Designing a minibinder against a PD(D/E)XK endonuclease domain protein

The target was a PD(D/E)XK endonuclease domain-containing protein from Paracoccaceae. Its site was a patch of leucine-rich strands bordered by loops. All structures and binding outcomes here were computed predictions, and none was measured.

Target sequence: MPVQMPLANLTLPPVALHDAAAVSALWSFPDLDTGTLCHHAKILGEAGERFVDSILLRFGMLPLALPEHSSADRLVLHPCAVLKLQVKTATAQRGGGWHFNISKGYNHSPGGVGPYAASDFDLLALVVLPENVVRFSRDRRSSQRIMRSEIAGLRADPRASLEEAMLALGLAAPAPPDNGLAALEGPALIP

Starting 65-residue binder: MSSVERLGESIMRAVRRWGNPPLARAVEKLAEEFEEANSEDSEESIDEFIERVREVYREWFEENQ

Computed backbone of the complex, before any changes:
């Protein structure tokens, strides 16, 4: 009759919830070789999505995770709109910057591999994860880059690209709030 | 629980926490109607629900501008 080992025997190998070698390999991020980064692209992509969630929340926009089979990564609630958001994360520098492949689907998708259509997302977030920056846009080109020279500006003002993208969607920055006293006196007084 | 049910609950909670109970009720009503009409967990169902939410959201802000 097998009995689970008592806690007093702590020399047992740690219980690996996931691949323990994969977990320890990421501990040195971002100082990892390209092979290791590519091998763990899924979890690093998730990290990029959560980084974007943090940025959006700071600016009062509520990101909601979408189910895995959805065409976008997030549904973003804004006071004036509901937006579809796609996130792409780069972890390895190449040629003085970071490259992003913005292609919808895979070889067996209905339209094959190709660029995203306007209905697939409203916003794109490009994350350079090693530098903790994001650039927002509405750009659907299948090949995009963030150059090293852009990093300092993106870090200093992450809202700028988001505001520009929102403006292009017809979503101006929120107007200053109306005086709440005027609102309380007006329609609330109808008998 | 289906993907539409989870998404609808998440949206309703977020809108309510954000301080817009009337919009949250509209989303809740939409989610209930959607569940009665179709409980399949498919990409098309999710996309259709999202478009209905976008319509509810747009109508709210057009009426409350």
């Amino acid at each position: 009759m097998p009995v689970q080992m008592p806690l007093a025997n702590l020399t047992l190998p740690p219980v690996a919830l996931h691949d323990a070698a994969a977990v320890s390999a990421l501990w040195s991020f971002p100082d990892l070789d390209t092979g290791t980064l590519c091998h763990h692209a899924k979890i690093l992509g998730e990290a990029g999505e959560r980084f974007v969630d943090s940025i959006l929340l700071r600016f009062g926009m509520l990101p909601l995770a979408l189910p895995e089979h959805s065409s976008a990564d997030r549904l973003v609630l804004h006071p004036c709109a509901v937006l579809k958001l796609q996130v792409k994360t780069a972890t390895a520098q190449r040629g003085g910057g970071w490259h992003f492949n913005i292609s919808k689907g895979y070889n067996h998708s209905p339209g094959g591999v190709g660029p995203y259509a306007a209905s697939d997302f409203d916003l794109l977030a490009l994350v350079v994860l090693p530098e903790n920056v994001v650039r927002f846009s509405r750009d659907r080109r299948s090949s995009q880059r963030i150059m090293r020279s852009e990093i300092a500006g993106l870090r200093a003002d992450p809202r700028a690209s988001l505001e520009e993208a929102m403006l292009a969607l017809g979503l101006a920055a929120p107007a200053p709030p109306d005086n709440g006293l005027a609102a309380l006196e007006g329609p609330a007084l109808i008998p | 629980m289906s993907s539409v049910e989870r998404l609808g609950e998440s949206i309703m909670r977020a809108v309510r926490r954000w301080g817009n109970p009337p919009l949250a009720r509209a989303v809740e009503k939409l989610a209930e109607e959607f569940e009665e009409a179709n409980s399949e967990d498919s990409e098309e169902s999710i996309d259709e629900f999202i478009e209905r939410v976008r319509e509810v959201y747009r109508e709210w802000f057009e009426e409350n501008q």

At the start, the binder's first helix lay across target Leu64, Leu66, Leu75 and Leu77. Its third helix ran from target Pro67 and His69 to the stretch from His78 to Val82, with binder Arg54 forming a salt bridge to target Asp122.

Trial 1 introduced S10V and I50Y. Binder Ser10 had touched target Leu64, and binder Ile50 target Leu66 and Leu75. The predicted outcome was a loss of binding, so the starting design remained the current lead. Val10 kept its contact. Tyr50 left Leu66, reached target Val82, Leu83 and Lys84, and hydrogen-bonded to Asp122 and the Val82 backbone. These bonds may not have repaid the lost leucine packing.

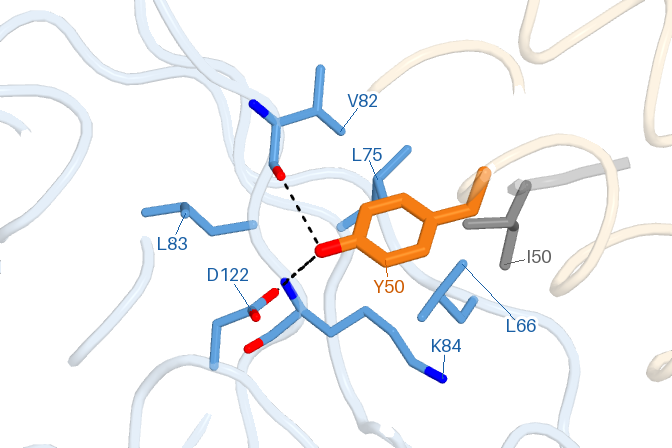
I50Y, with the old side chain gray, the new one orange, and target residues including Leu66, Leu75, Val82 and Asp122 blue. Only one of the repeated predictions is pictured each time, with dashes for its possible hydrogen bonds; the description keeps to bonds found in a majority of the models.

Trial 2 paired S10Q with W18L. Binder Ser10 had rested on target Leu64, and binder Trp18 on target Pro79. The bottom line was greatly improved predicted binding, and this became the current lead. Gln10 stayed on Leu64, while Leu18 met target Leu62, Leu77 and Pro79. Binder Ala14 and Arg17 also reached Leu62, and Ala14 reached Leu77. Replacing the bulky indole may have let the helix settle onto these leucines, although neither mutation was tested alone.

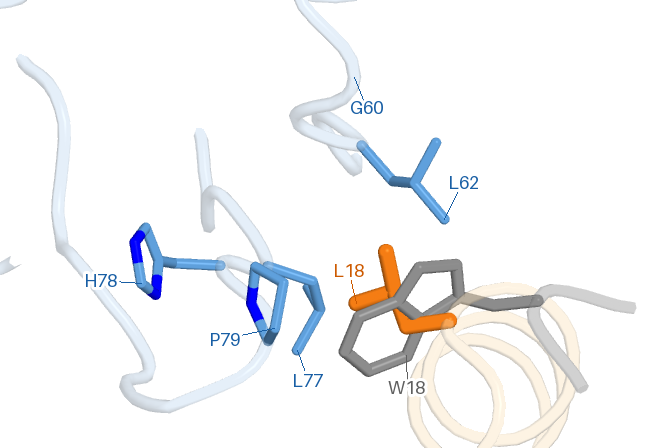
W18L beside target Leu62, Leu77 and Pro79.

Trial 3 combined I11V, L18H and E43Q. Binder Ile11 had contacted target Leu64 and Leu75, Leu18 the target's Leu62, Leu77 and Pro79 patch, and Glu43 target His69 and Ser70. With these in place, the target was predicted to be engaged about as well as by the current lead, which was kept. Val11 lost Leu75, and Gln43 kept both neighbours. His18 covered the same patch, added target His78 and hydrogen-bonded to the target's Gly60 backbone, perhaps offsetting its greater polarity.

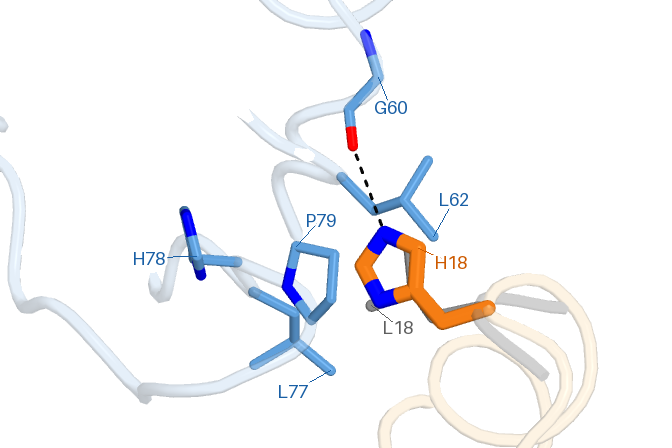
L18H with target Gly60, Leu62, Leu77, His78 and Pro79.

Trial 4 made I46V, I50T and E51L in the third helix. Binder Ile46 had touched target Pro67, Ile50 target Leu66, Leu75 and Lys84, and Glu51 had grazed that lysine. The variant sharply reduced predicted binding relative to the current lead. Val46 kept Pro67, but Thr50 lost Leu66 and Leu51 found no stable partner. Smaller side chains at 46 and 50 probably covered the nonpolar surface less well.

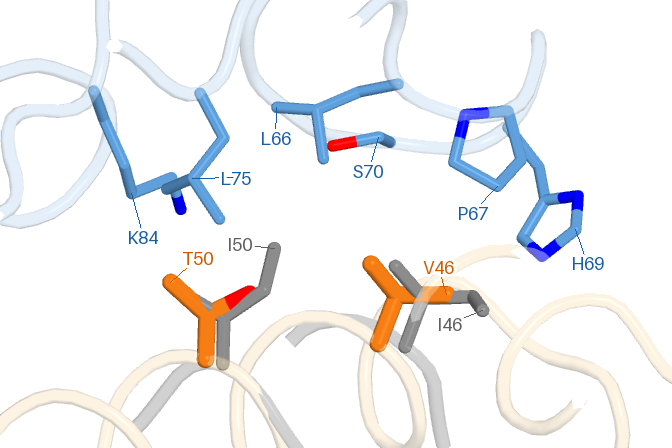
I50T and I46V near target Leu66, Pro67, Leu75 and Lys84.

Trial 5 tested Q10L, L18A and F61Y. Binder Gln10 had lain against target Leu64, Leu18 against its patch, and binder Phe61 against target Cys80. Judged against the current lead, the modelled hold was looser. Tyr61 kept Cys80, Leu10 only brushed target Leu64 and Ala65, and Ala18 made no lasting contact. Binder Ala14 and Arg17 also lost packing, suggesting that alanine was too short to anchor this end of the helix.

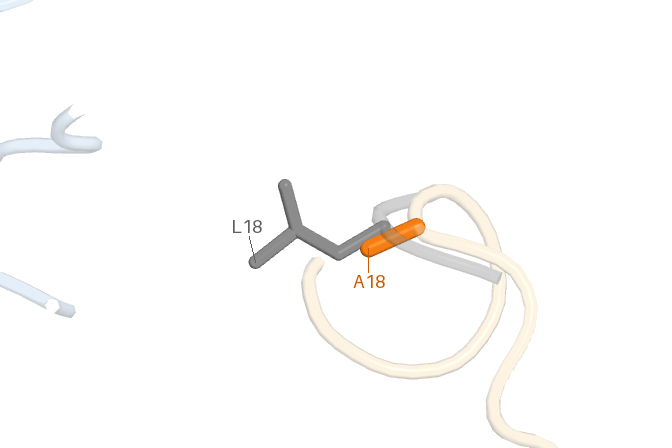
L18A, with the old binder laid onto the new pose and no target residue close enough to draw.

Trial 6 joined L18H, E43A and F61L. Binder Leu18 had covered its patch, Glu43 target His69 and Ser70, and Phe61 target Cys80. The set was predicted to disfavor complex formation. His18 now touched only target Leu62, Ala43 kept only His69, and Leu61 stayed on Cys80. Histidine had covered more in trial 3, so its fit seemed to depend on the accompanying mutations.

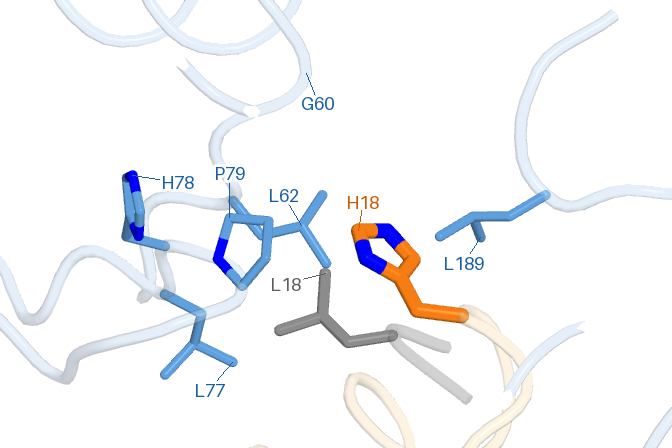
L18H shown with target Leu62, Leu77, His78 and Pro79.

Trial 7 brought in V15T and N38H. Binder Val15 had skimmed target Leu77, while Asn38, in a binder loop, had no regular partner. The outcome was a computed gain in binding, and both mutations entered the current lead. Neither new residue added a contact. Elsewhere, binder Arg54 gained packing on target Val82 and binder Phe61 on target Pro79, while binder Asp47 lost a salt bridge to target Lys84. The contacts did not clearly explain the gain.

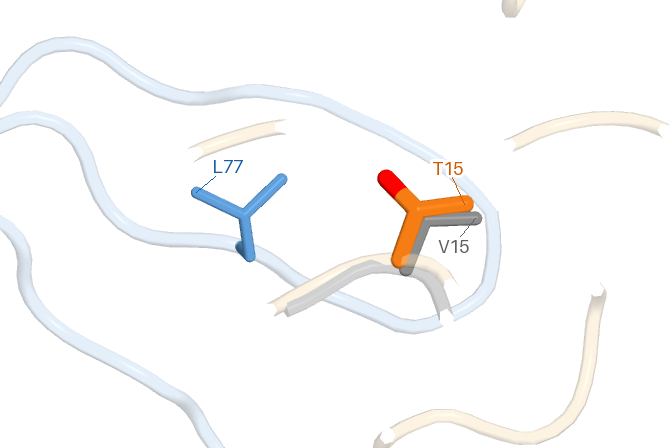
V15T next to target Leu77.

Trial 8 paired Q10F with E51H. Binder Gln10 had contacted target Leu64, and Glu51 had just reached target Lys84. The bottom line was much poorer predicted binding. Phe10 remained on Leu64, His51 had no steady partner, and binder Ala14 lost target Leu62. The ring may have nudged the first helix, or removing an acid near the lysine may have been costly.

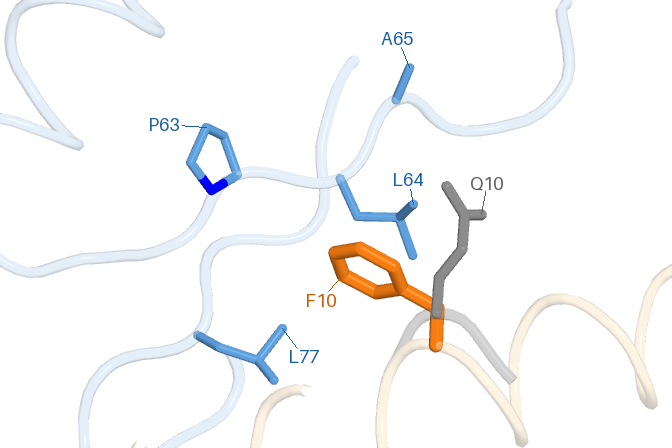
Q10F with target Pro63, Leu64, Ala65 and Leu77.

Trial 9 combined E43W, I46Q and I50Y. Binder Glu43 had touched target His69, Ile46 target Pro67, and Ile50 target Leu66, Leu75 and Lys84. With these in place, modelled engagement was far worse than for the current lead. Trp43 made no lasting contact, Gln46 kept Pro67, and Tyr50 kept only Leu75. Binder Leu7 also lost Leu66. As in trials 1 and 4, uncovering that leucine plausibly contributed.

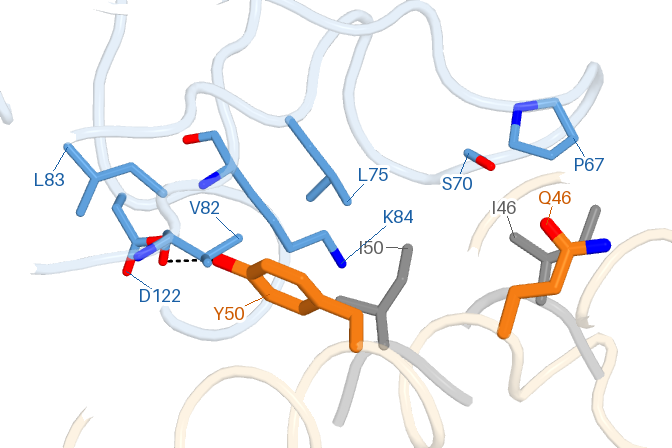
I50Y and I46Q near target Pro67, Leu75 and Lys84.

Trial 10 introduced I11R and E43K. Binder Ile11 had sat on target Leu64 and Leu75, and Glu43 on target His69. The variant greatly reduced predicted binding. It could not be placed reliably on the target, so its contacts were unknown. Forcing a charged arginine among leucines was a plausible cause, though the lysine could have contributed.

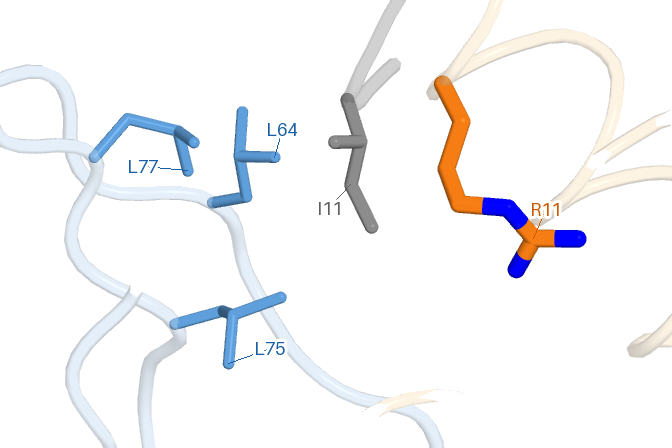
I11R laid onto the earlier design's pose, with target Leu64, Leu75 and Leu77.

Trial 11 made R17F and Y57E. Binder Arg17 had leaned on target Leu62, and Tyr57 on target Cys80, Ala81 and Val82. Against the current lead, the computed hold was far looser. Phe17 kept Leu62, although binder Ala14 lost it. Glu57 hydrogen-bonded to the backbone of Ala81 and Val82 but packed only against Ala81. Those bonds probably could not replace the ring's broad coverage.

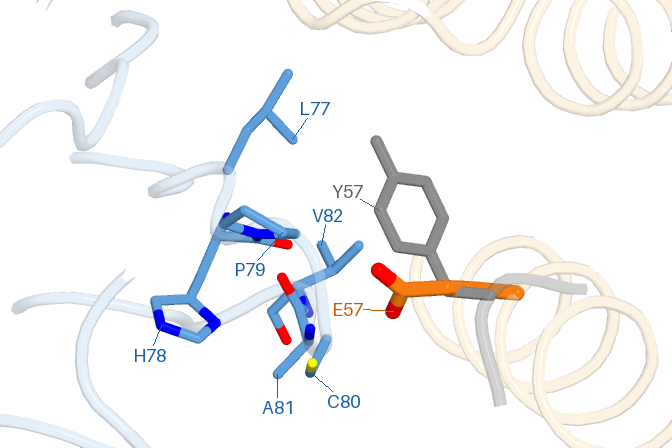
Y57E beside target Cys80, Ala81 and Val82.

Trial 12 tested A14E, E43D and Y57D. Binder Ala14 had faced target Leu62 and Leu77, Glu43 target His69, and Tyr57 target Cys80 through Val82. The set was predicted to strongly disfavor complex formation, and no trustworthy arrangement emerged. Acids at 14 and 57 would have had to shed water against largely nonpolar surfaces, a likely penalty.

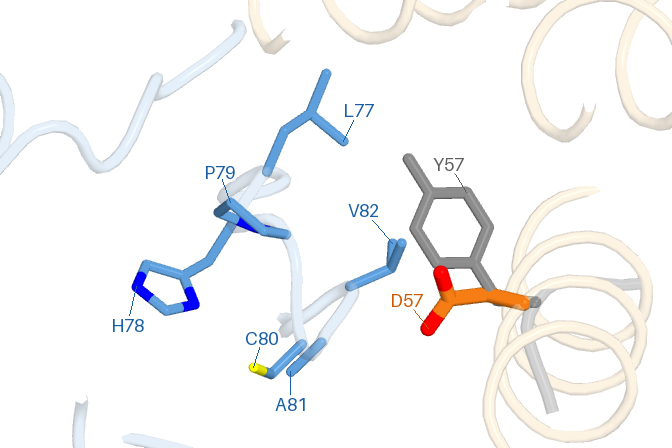
Y57D with the target stretch from Leu77 to Val82.

Trial 13 paired L18I with F61W. Binder Leu18 had contacted target Leu62, Leu77 and Pro79, and binder Phe61 target Pro79 and Cys80. The outcome was a predicted loss of binding. Ile18 no longer reached Leu77, and Trp61 kept Cys80 but traded packing on Pro79 for a hydrogen bond to its backbone. Shape, as well as hydrophobicity, may have mattered at position 18.

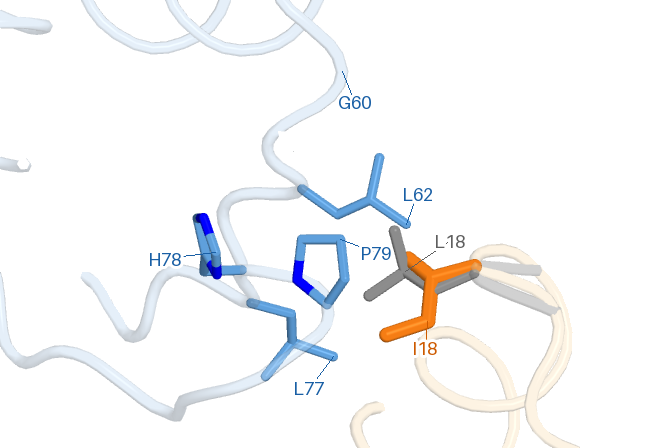
L18I near target Leu62, Leu77 and Pro79.

Trial 14 introduced L18V and I50V. Binder Leu18 had occupied the same patch, and Ile50 had touched target Leu66, Leu75 and Lys84. The bottom line was far poorer computed binding. Val18 merely grazed target Pro79, and Val50 retained only Leu75. Both mutations preserved nonpolar character, which pointed to insufficient reach.

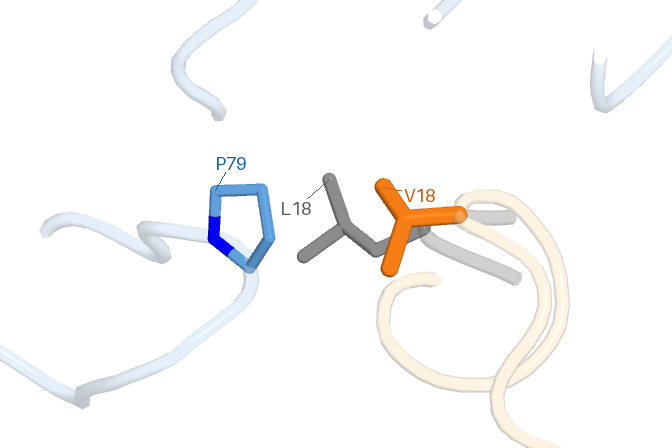
L18V with target Pro79, the old binder laid onto the new pose.

Trial 15 combined E43Q, S45V and V56T in the third helix. Binder Glu43 had rested on target His69, while binder Ser45 and Val56 had no regular target contact. With these in place, the target was predicted to be engaged better, and the variant became the current lead. Gln43 touched His69 and target Ser70 and hydrogen-bonded to the serine, while Val45 and Thr56 stayed off the interface. The neutral amide may have suited this loop, but trial 3 had included it without a net gain, so credit remained uncertain.

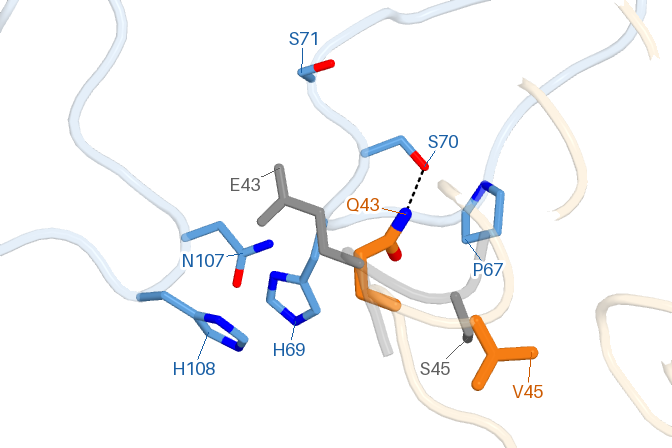
E43Q and S45V with target Pro67, His69, Ser70 and Ser71.

Trial 16 made E9I, I11V and E62A. Binder Ile11 had touched target Leu64 and Leu75, and neither binder glutamate had a steady target partner. The variant did essentially nothing to predicted binding, and the current lead stayed. Val11 again lost Leu75, while Ile9 and Ala62 remained uninvolved. A slightly smaller nonpolar residue seemed tolerable at 11.

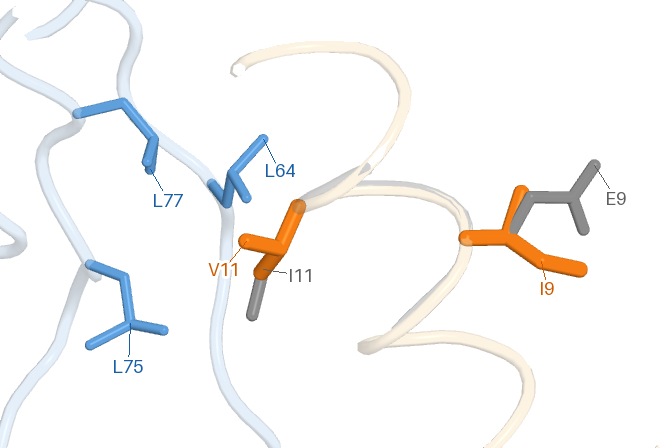
I11V and E9I with target Leu64, Leu75 and Leu77.

Trial 17 tested R54K and Y57R. Binder Arg54 had packed against target Val82 and the like-charged Lys84, hydrogen-bonded to the Val82 backbone and paired with target Asp122. Binder Tyr57 had covered target Cys80 through Val82. Judged against the current lead, the modelled hold was much looser, and the binder shifted. Lys54 kept the salt bridge but lost the backbone bond. Arg57 bonded to the backbone of target His78 and Pro79 but left Cys80 and Ala81. Losing either the ring or the original arginine's geometry could have unseated the helix.

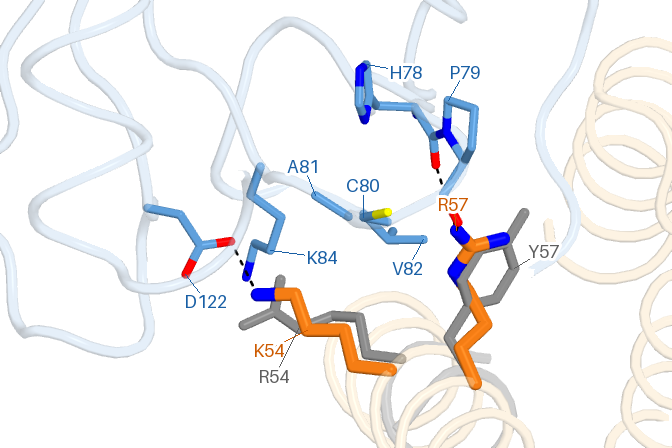
Y57R and R54K with target His78 through Val82, Lys84 and Asp122.

Trial 18 paired R54Q with Y57V, replacing the same binder arginine at target Val82, Lys84 and Asp122 and the tyrosine over target Cys80 through Val82. The pair was predicted to disfavor complex formation heavily. Gln54 kept the backbone bond but exchanged the salt bridge for a hydrogen bond, and Val57 lost Cys80. Binder Glu51 lost its salt bridge to Lys84, as it had in trial 17. Weaker charge pairing and reduced coverage were both plausible causes.

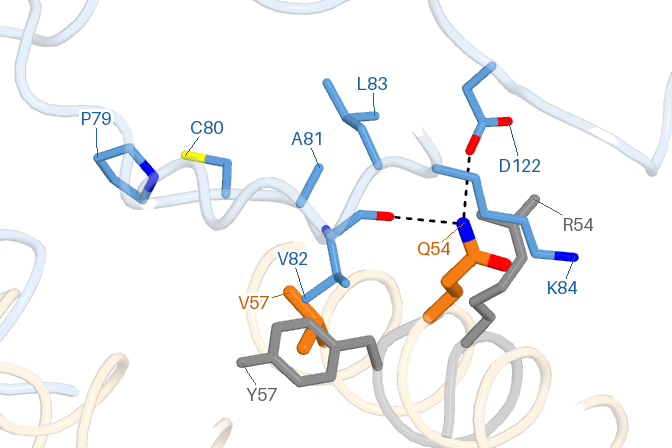
R54Q and Y57V near target Cys80, Val82, Lys84 and Asp122.

The best design overall came from trial 15 and carried S10Q, V15T, W18L, N38H, E43Q, S45V and V56T. It was predicted to bind far better than the start, with a confidently modelled interface.

Final sequence: MSSVERLGEQIMRATRRLGNPPLARAVEKLAEEFEEAHSEDSQEVIDEFIERVRETYREWFEENQ

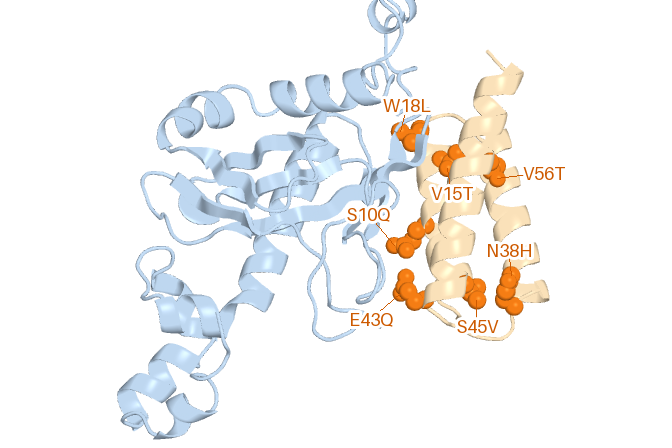
The final complex, with the target pale blue, the binder pale orange and side chains that differ from the start as orange spheres.

The predictions favored a closely fitted nonpolar face on the binder's first helix: Leu7, isoleucine or valine at 11, a small Ala14, and Leu18 spanning target Leu62, Leu77 and Pro79, with binder Gln10 and Arg17 alongside. On the third helix they favored Gln43 at target Ser70, Ile46 on target Pro67, Ile50 on target Leu75, Glu51 and Arg54 paired with target Lys84 and Asp122 respectively, and aromatic Tyr57 and Phe61 over target Pro79 through Val82. Because mutations always came in groups, each preference was an inference. The predictions argued against charges at binder positions 11, 14 and 57, shorter side chains at 18 and 50, tyrosine at 50, and giving up nonpolar packing for extra hydrogen bonds.